# Tuning an antibody against an HPr family phosphocarrier protein

The target is an HPr family phosphocarrier protein from an unclassified Quinella.

Target sequence: MKFAYKSKHHHRAAQLDTEPHTAHHAHEVSFIMVAKGVIGFRESAHIVKVAEKTGCSISIASGKKFGTDKSILSLVHLGIINGKSLVLNIKGARNEEAFREVAKIISGETDSNS

Starting antibody Fv, with VH and VL each numbered sequentially: VH: EVQLVESGGGLIQPGGSLRLSCVVSGFTISDYIMSWIRQAPGKGLEWVSVIQGGGQTYYADSVKGRFTISRDSSQNTLYLQMNSLRAEDTAVYYCARLSDGFDAWGQGTLVTVSS VL: DIQMTQSPSPLSASVGDRVTITCQASQDIMKFVNWYQQKPGKAPKLLIHDASSLQAGVPSRFSGSGSGTDFTFTISSLQPEDIATYYCQQLYDESLTFGGGTKVEIK

Predicted complex (target, then binder):
Amino acid sequence: MKFAYKSKHHHRAAQLDTEPHTAHHAHEVSFIMVAKGVIGFRESAHIVKVAEKTGCSISIASGKKFGTDKSILSLVHLGIINGKSLVLNIKGARNEEAFREVAKIISGETDSNS
Amino acid sequence: EVQLVESGGGLIQPGGSLRLSCVVSGFTISDYIMSWIRQAPGKGLEWVSVIQGGGQTYYADSVKGRFTISRDSSQNTLYLQMNSLRAEDTAVYYCARLSDGFDAWGQGTLVTVSS
Amino acid sequence: DIQMTQSPSPLSASVGDRVTITCQASQDIMKFVNWYQQKPGKAPKLLIHDASSLQAGVPSRFSGSGSGTDFTFTISSLQPEDIATYYCQQLYDESLTFGGGTKVEIK
């Protein structure tokens, strides 16, 4: 009978559940991205709503400036326009969902007319 | 010390043009969101225009197409070019810095548009 | 544009009274409301940002609360130097709309 690969992973997953702070790759992601539009007030509000919806912490760095989902104005202050390089960091269990939503905003795929 | 000093206000006839200036010290203007806010005599505050650090501009509907916000980073100066002025543009015009909110304001400069 | 409806205006109170000013947004703006004080002949002064966060140096008798569409600004014990007009402002979108103002007067 096959060795229970699933039971090894269940034990490792159970151990990971008892040490949530040690699962940093599962709960934190960082990306280097180039903006395909402006990250202004409306875009920043959308990022803050994604953080609220997913329970993730979202932060963006651009040059020496840093902004977080805790403040729309901190994100607007980044001064991000089309072609600007940024670092997106997302912490939380739902970081893949948060990334998909924020990446649409940064890539200009979000319909601002809707 | 943070200071913002507006100038360029005065009396002008309807249809005329005027350029306001705001010289700032104590911070670099291109690092911040900068705004013009106006207040008609005896009335409330009205936001007019904003320019963010990357150069993107936004305008109130009442001034769109007539007013242009700009800045000159080498002179640390914010501008408001006002064209096709109307009587309802009569106000004290404030230059302000936007951080957690409008946390630094100039003294204001009066623009009067009257026949 | 997001409308900000502010009440009451005007408001008369005695020194030591608790003063409450409300502001209602025309849509959900989360916590992104600021409060300003303006004394006659002066530029406005930021007192509170993000609904409830006091600016440095602002006396603790000033407070704010609320989220969504309904926001409250409170002076717990009115002082003579608090005679001013108070404004709310939304910072949720680029229209940056101010409320109409509440003039606070001493009886």

All structures and effects on binding described here are computed predictions, not laboratory measurements.

## 1. What does VH Q56D + L98S do?

VH Gln56 rests against target Val38, and VH Leu98 against target Leu73. Predicted binding is weaker, so the starting design remains the running best.

Asp56 still meets Val38, but Ser98 only grazes target Leu73 and His77, and VL Tyr92 loses target Ala45. Losing the hydrophobic pairing of leucines is a plausible cause, though the new charge could also contribute.

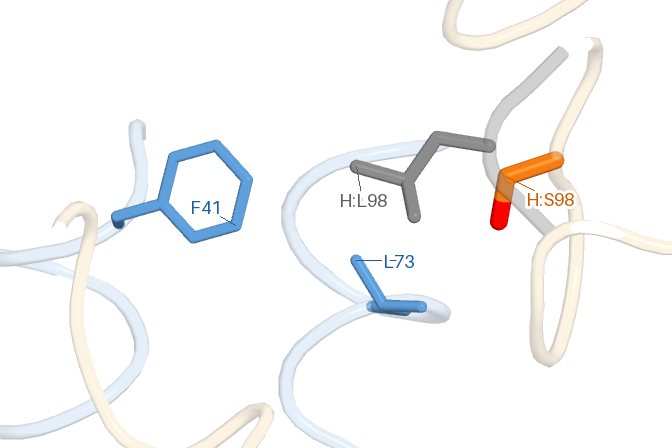
VH L98S near target Phe41 and Leu73, with the old side chain gray, the new one orange and target residues blue. The close-ups each come from a single predicted structure, whose polar contacts are dashed; a bond that most other predictions lack is treated as absent in the text.

## 2. How does VH G54S + VL Y92V fare?

VH Gly54 skims target Gly79 and Ile81, while VL Tyr92 lies against target Ala45, Lys49 and Ile72. Predicted binding is essentially unchanged, and neither mutation is kept.

Ser54 settles against Gly79, whereas Val92 only brushes its target neighbors. A gain may offset a loss, or neither change may matter much.

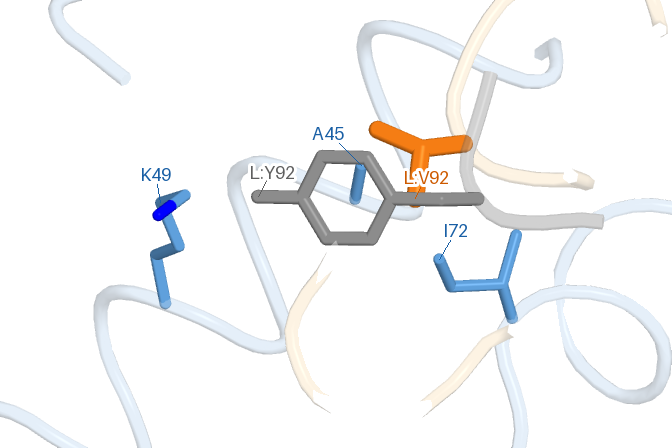
VL Y92V with target Ala45, Lys49 and Ile72.

## 3. What happens with VH S99G + VL D28G?

VH Ser99 lightly touches target Leu73, as VL Asp28 does target Lys49. The pair is predicted to destabilize the complex and is dropped.

Gly99 keeps its faint contact, while Gly28 has no consistent partner. Glycine may loosen the loops, and removing Asp28 may cost an attraction to the lysine.

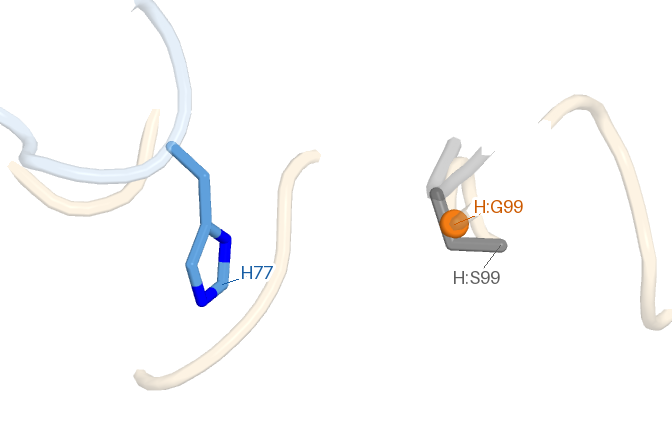
VH S99G beside target His77.

## 4. What comes of VH Q56Y + S99Y?

VH Gln56 contacts target Val38, and VH Ser99 just reaches target Leu73. With tyrosine at both positions, predicted binding is stronger, making this variant the running best.

Tyr56 retains Val38, and Tyr99 now leans on target His77. An aromatic ring offers histidine a broad surface that serine cannot, which may explain the gain, although neither mutation is tested alone.

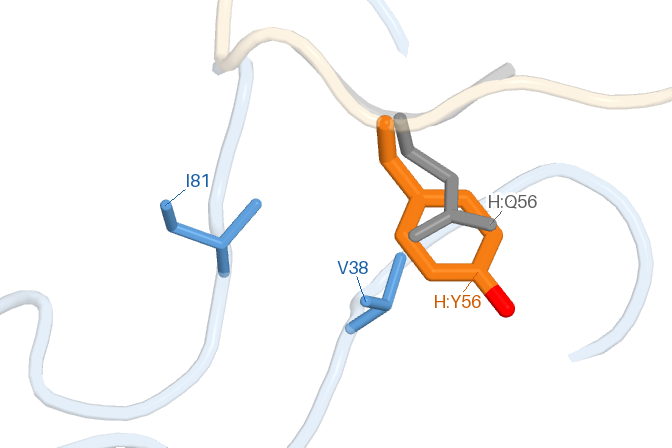
VH Q56Y with target Val38 and Ile81.

## 5. Does VH G54N + VL L96M make a difference?

VH Gly54 sits loosely by target Gly79 and Ile81, and VL Leu96 presses on target Phe41. By the model, this variant is far less likely to bind, and it is discarded.

Asn54 contacts both neighbors and hydrogen bonds to the Gly79 backbone, while Met96 keeps Phe41. However, VH Tyr58 loses its packing against Phe41, and VL Leu91 against target Leu73. The local gain apparently comes at the expense of hydrophobic fit elsewhere.

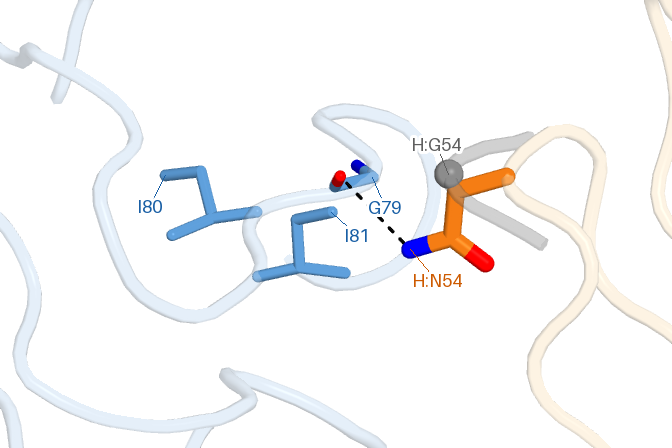
VH G54N alongside target Gly79, Ile80 and Ile81.

## 6. How does the complex respond to VH L98F + VL L96I?

Both leucines contact target Phe41, and VH Leu98 also meets target Leu73. Predicted binding is much weaker, so the leucines stay.

The model finds no reliable placement for this variant, leaving no contacts to interpret. A bulkier ring or a shifted branch point may fit poorly here, even though both replacements are hydrophobic.

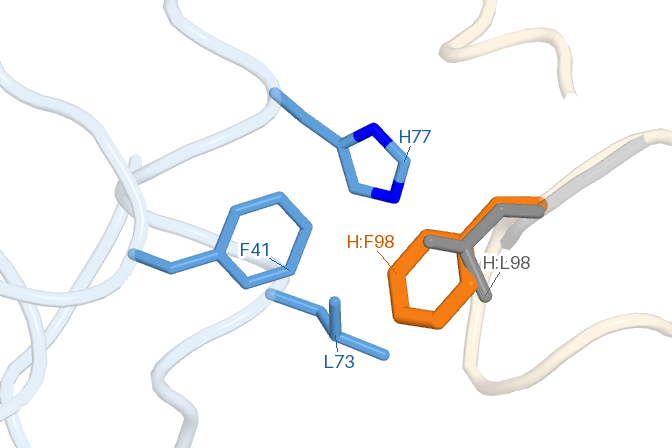
VH L98F laid onto the earlier design's pose, with target Phe41, Leu73 and His77.

## 7. What does VL L91V do on its own?

VL Leu91, in CDR-L3, sits against target Leu73. Shortening it is predicted to stabilize the complex, and the mutation joins the running best.

Val91 still reaches Leu73, and VH Gln52 gains contact with target Gly79. Perhaps the smaller side chain lets the antibody seat better while preserving the hydrophobic contact.

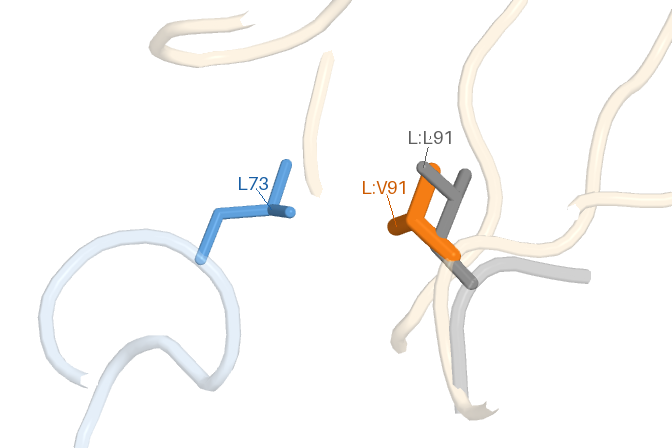
VL L91V next to target Leu73.

## 8. What follows from VH D31Q + Q52W?

VH Asp31 makes a backbone hydrogen bond with target Lys65, and VH Gln52 lies against target Gly79. The variant is predicted to destabilize the complex greatly and is set aside.

Gln31 keeps that bond and adds one to target His77, while Trp52 contacts target Gly40 and Val76 instead of Gly79. These contacts do not explain the drop, though tryptophan may be too bulky here.

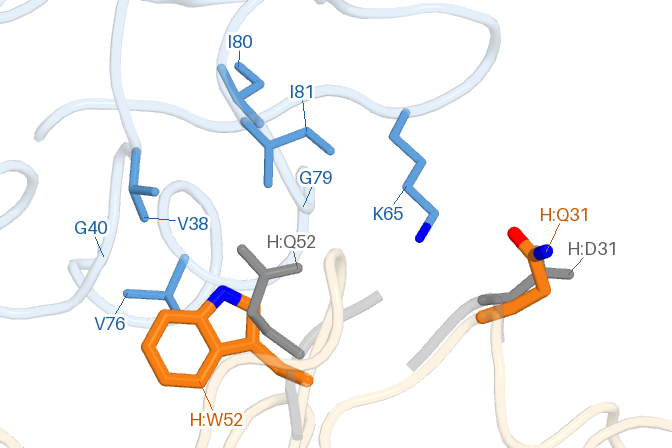
VH D31Q + Q52W among target Val38, Gly40, Lys65, Val76, Gly79, Ile80 and Ile81.

## 9. Where does VH D31Y + G54R lead?

VH Asp31 has its backbone bond to target Lys65, and VH Gly54 grazes target Gly79 and Ile81. Binding becomes much less likely, by the model, so the running best stands.

No dependable arrangement emerges. Large side chains may crowd this region, but either mutation could be responsible.

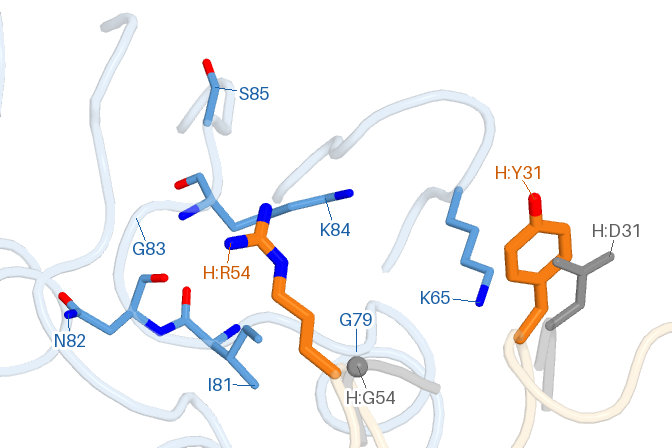
VH D31Y + G54R laid onto the earlier design's pose, with target residues including Lys65, Gly79 and Ile81.

## 10. What is the effect of VH Q52F + Y56Q?

VH Gln52 contacts target Gly79, and VH Tyr56 covers target Val38. Predicted binding is far weaker, and both mutations are left behind.

Phe52 meets target Phe41 and Val76, while Gln56 only skims target Val38 and Ile81. VH Tyr58 loses its packing against Phe41, and VL Glu94 its salt bridge to target Arg42. Together with the tryptophan variant, this suggests that a ring at VH 52 fits badly, although neither variant isolates it.

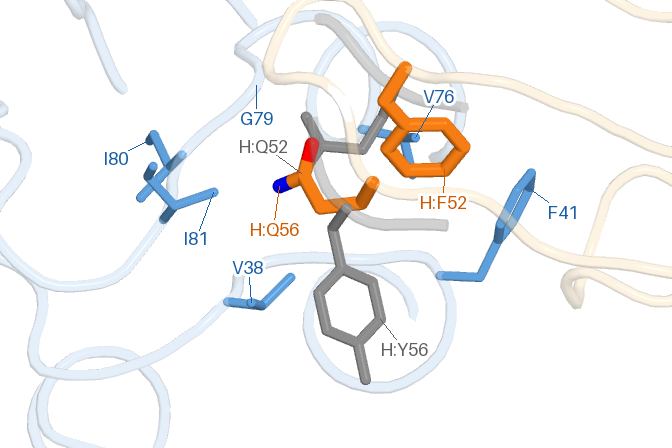
VH Q52F + Y56Q with target Val38, Phe41, Val76, Gly79, Ile80 and Ile81.

## 11. Does VL D93L change anything?

VL Asp93 makes only glancing contact with target Phe41. With leucine there, predicted binding is weaker, so aspartate stays.

Leu93 lies against target Arg42, but VH Gln52 loses target Gly79. An acidic side chain may suit the neighborhood of a positive arginine better than a hydrocarbon does.

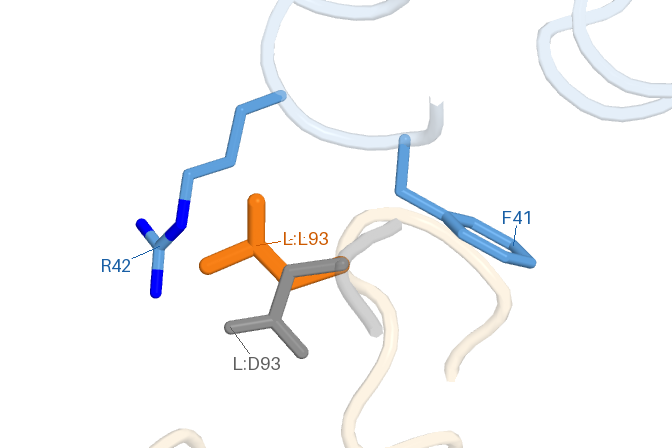
VL D93L near target Phe41 and Arg42.

## 12. How does VH I33S + D100K play out?

VH Ile33 rests on target Val76 and His77, while VH Asp100 brushes target Leu73. The model rates this variant more likely to bind, and it becomes the running best.

Ser33 only grazes Val76, and Lys100 remains peripheral. Meanwhile, VH Gln52 nestles against Val76 and hydrogen bonds to the backbones of target Ile39 and Val76. Trimming residue 33 may make room for this, though the charge reversal could also help.

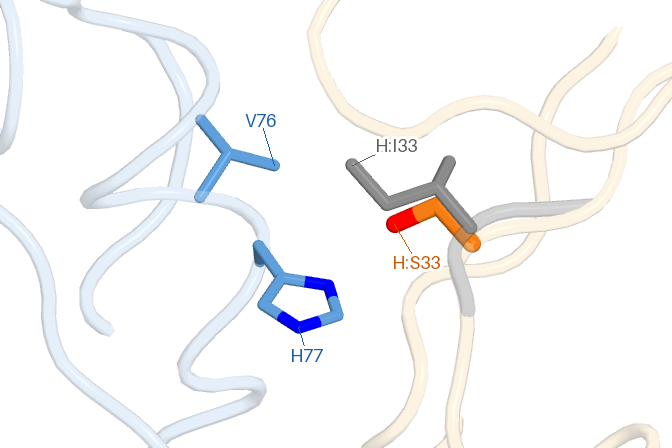
VH I33S beside target Val76 and His77.

## 13. What results from VH Y58E + K100R?

VH Tyr58 lies against target Phe41 and hydrogen bonds to its backbone, while VH Lys100 skims target Leu73. These mutations are predicted to destabilize the complex and are not kept.

Arg100 reaches target Ser74, but Glu58 finds no lasting contact, and VH Gln52 loses its bond to target Val76. Losing tyrosine's combined packing and hydrogen bonding probably outweighs the new contact.

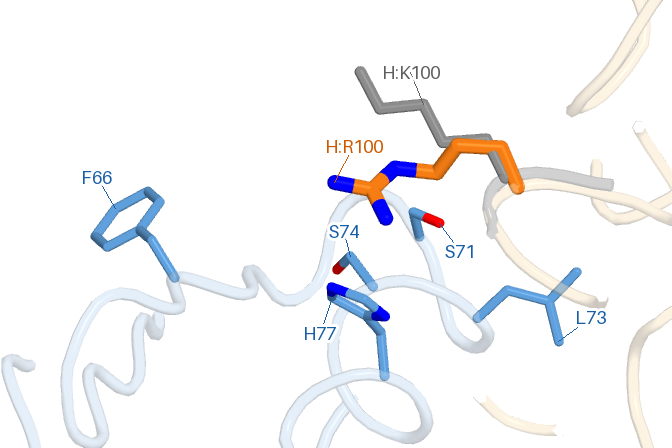
VH K100R with target Phe66, Ser71, Leu73, Ser74 and His77.

## 14. What about VH Y58R + L98D?

VH Tyr58 holds target Phe41 through packing and a hydrogen bond, and VH Leu98 contacts target Leu73. Predicted binding is much weaker, leaving the running best unchanged.

The model cannot place this variant with confidence. A likely reason is that charged groups pay heavily to shed water beside hydrophobic side chains.

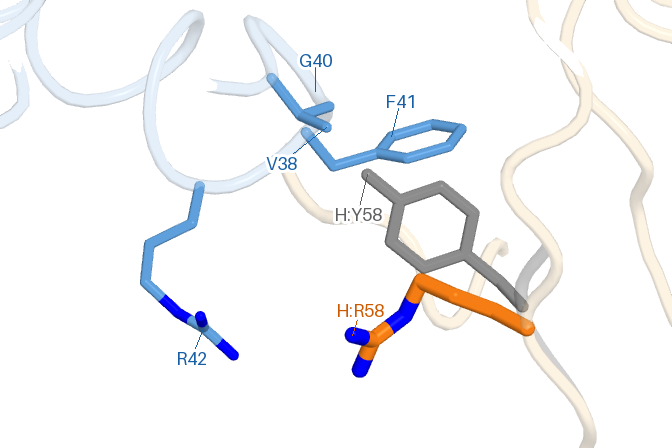
VH Y58R laid onto the earlier design's pose, with target Val38, Gly40, Phe41 and Arg42.

## 15. How does VH Y99T + VL F32L compare?

VH Tyr99 leans on target His77, and VL Phe32 spans target Val48, Lys70, Ser71 and Ile72. The variant is far less likely to bind, by the model, and is dropped.

Thr99 only brushes target Leu73 and His77, and Leu32 retains just Ile72. VL Lys31 also loses its hydrogen bond to the Lys70 backbone, and VL Tyr92 its hold on Ile72. The smaller side chains seem unable to cover what the rings do.

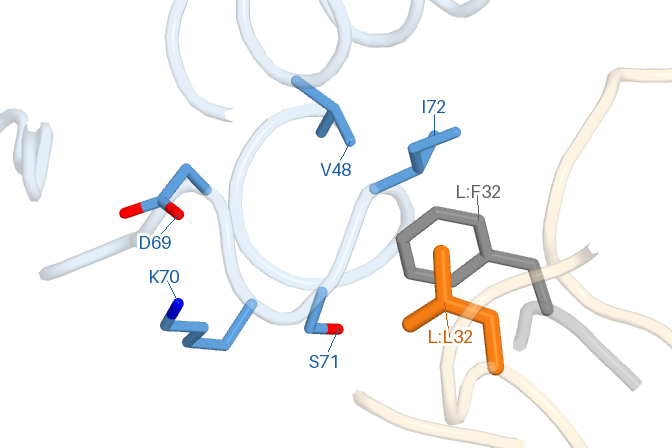
VL F32L with target Val48, Asp69, Lys70, Ser71 and Ile72.

## 16. What does VH S33T + Y99Q bring?

VH Ser33 lightly touches target Val76, and VH Tyr99 rests on target His77. Predicted binding is weaker, so neither mutation is carried forward.

Thr33 merely skims Val76 and His77, and Gln99 does the same with target Leu73 and His77. As with threonine at VH 99, lost ring packing is a plausible cause, though the extra methyl at VH 33 may matter too.

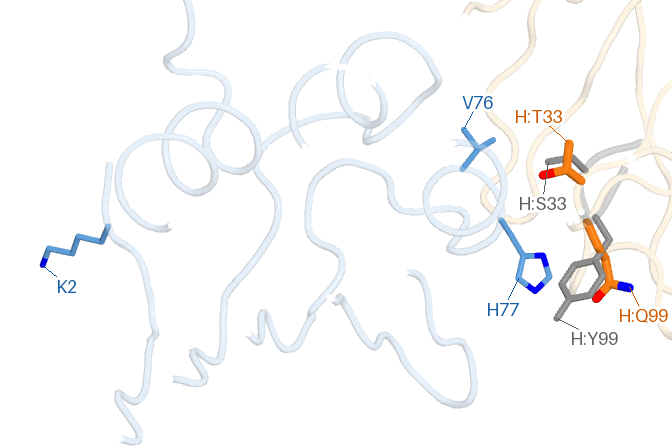
VH S33T + Y99Q near target Lys2, Val76 and His77.

## What does this target want from a binder?

The overall best is variant 12, carrying VH I33S + Q56Y + S99Y + D100K and VL L91V. Its predicted binding is far stronger than the starting design's, and its interface is modelled with confidence.

Final sequence: VH: EVQLVESGGGLIQPGGSLRLSCVVSGFTISDYSMSWIRQAPGKGLEWVSVIQGGGYTYYADSVKGRFTISRDSSQNTLYLQMNSLRAEDTAVYYCARLYKGFDAWGQGTLVTVSS VL: DIQMTQSPSPLSASVGDRVTITCQASQDIMKFVNWYQQKPGKAPKLLIHDASSLQAGVPSRFSGSGSGTDFTFTISSLQPEDIATYYCQQVYDESLTFGGGTKVEIK

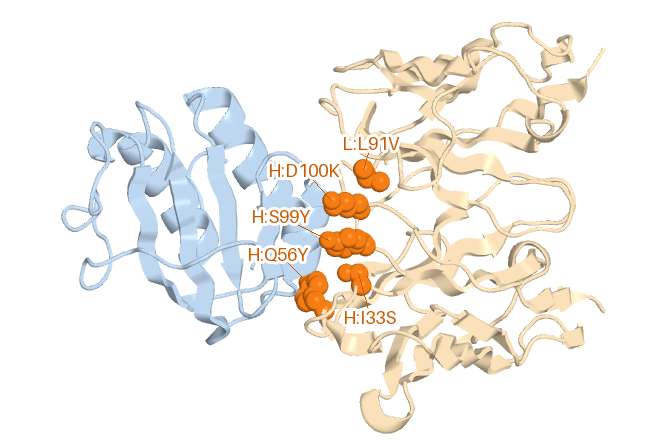
The final complex, with the target pale blue, the binder pale orange and side chains that differ from the start as orange spheres.

The predictions favor well-fitted hydrophobic cover for target Phe41 and Leu73. VH Val50, VH Tyr58 and VL Leu96 surround the former, with VL Glu94 pairing with neighboring target Arg42, while VH Leu98 and a compact VL Val91 meet the latter. Aromatic rings are favored at VH 99 against target His77, at VH 56 against target Val38, and at VL 32 across target Val48 and Lys70 to Ile72. Glutamine at VH 52 supplies hydrogen bonds to the target backbone, possibly helped by a small serine at VH 33.

Variants with charges at VH 58, polar or bulkier residues at VH 98, rings at VH 52, side chains larger than serine at VH 54, or leucine at VL 93 all have weaker predicted binding. Most carry paired mutations, so blame for any one position is tentative. Overall, the predictions favor preserving the packing around Phe41 and Leu73 over adding contacts that disturb it.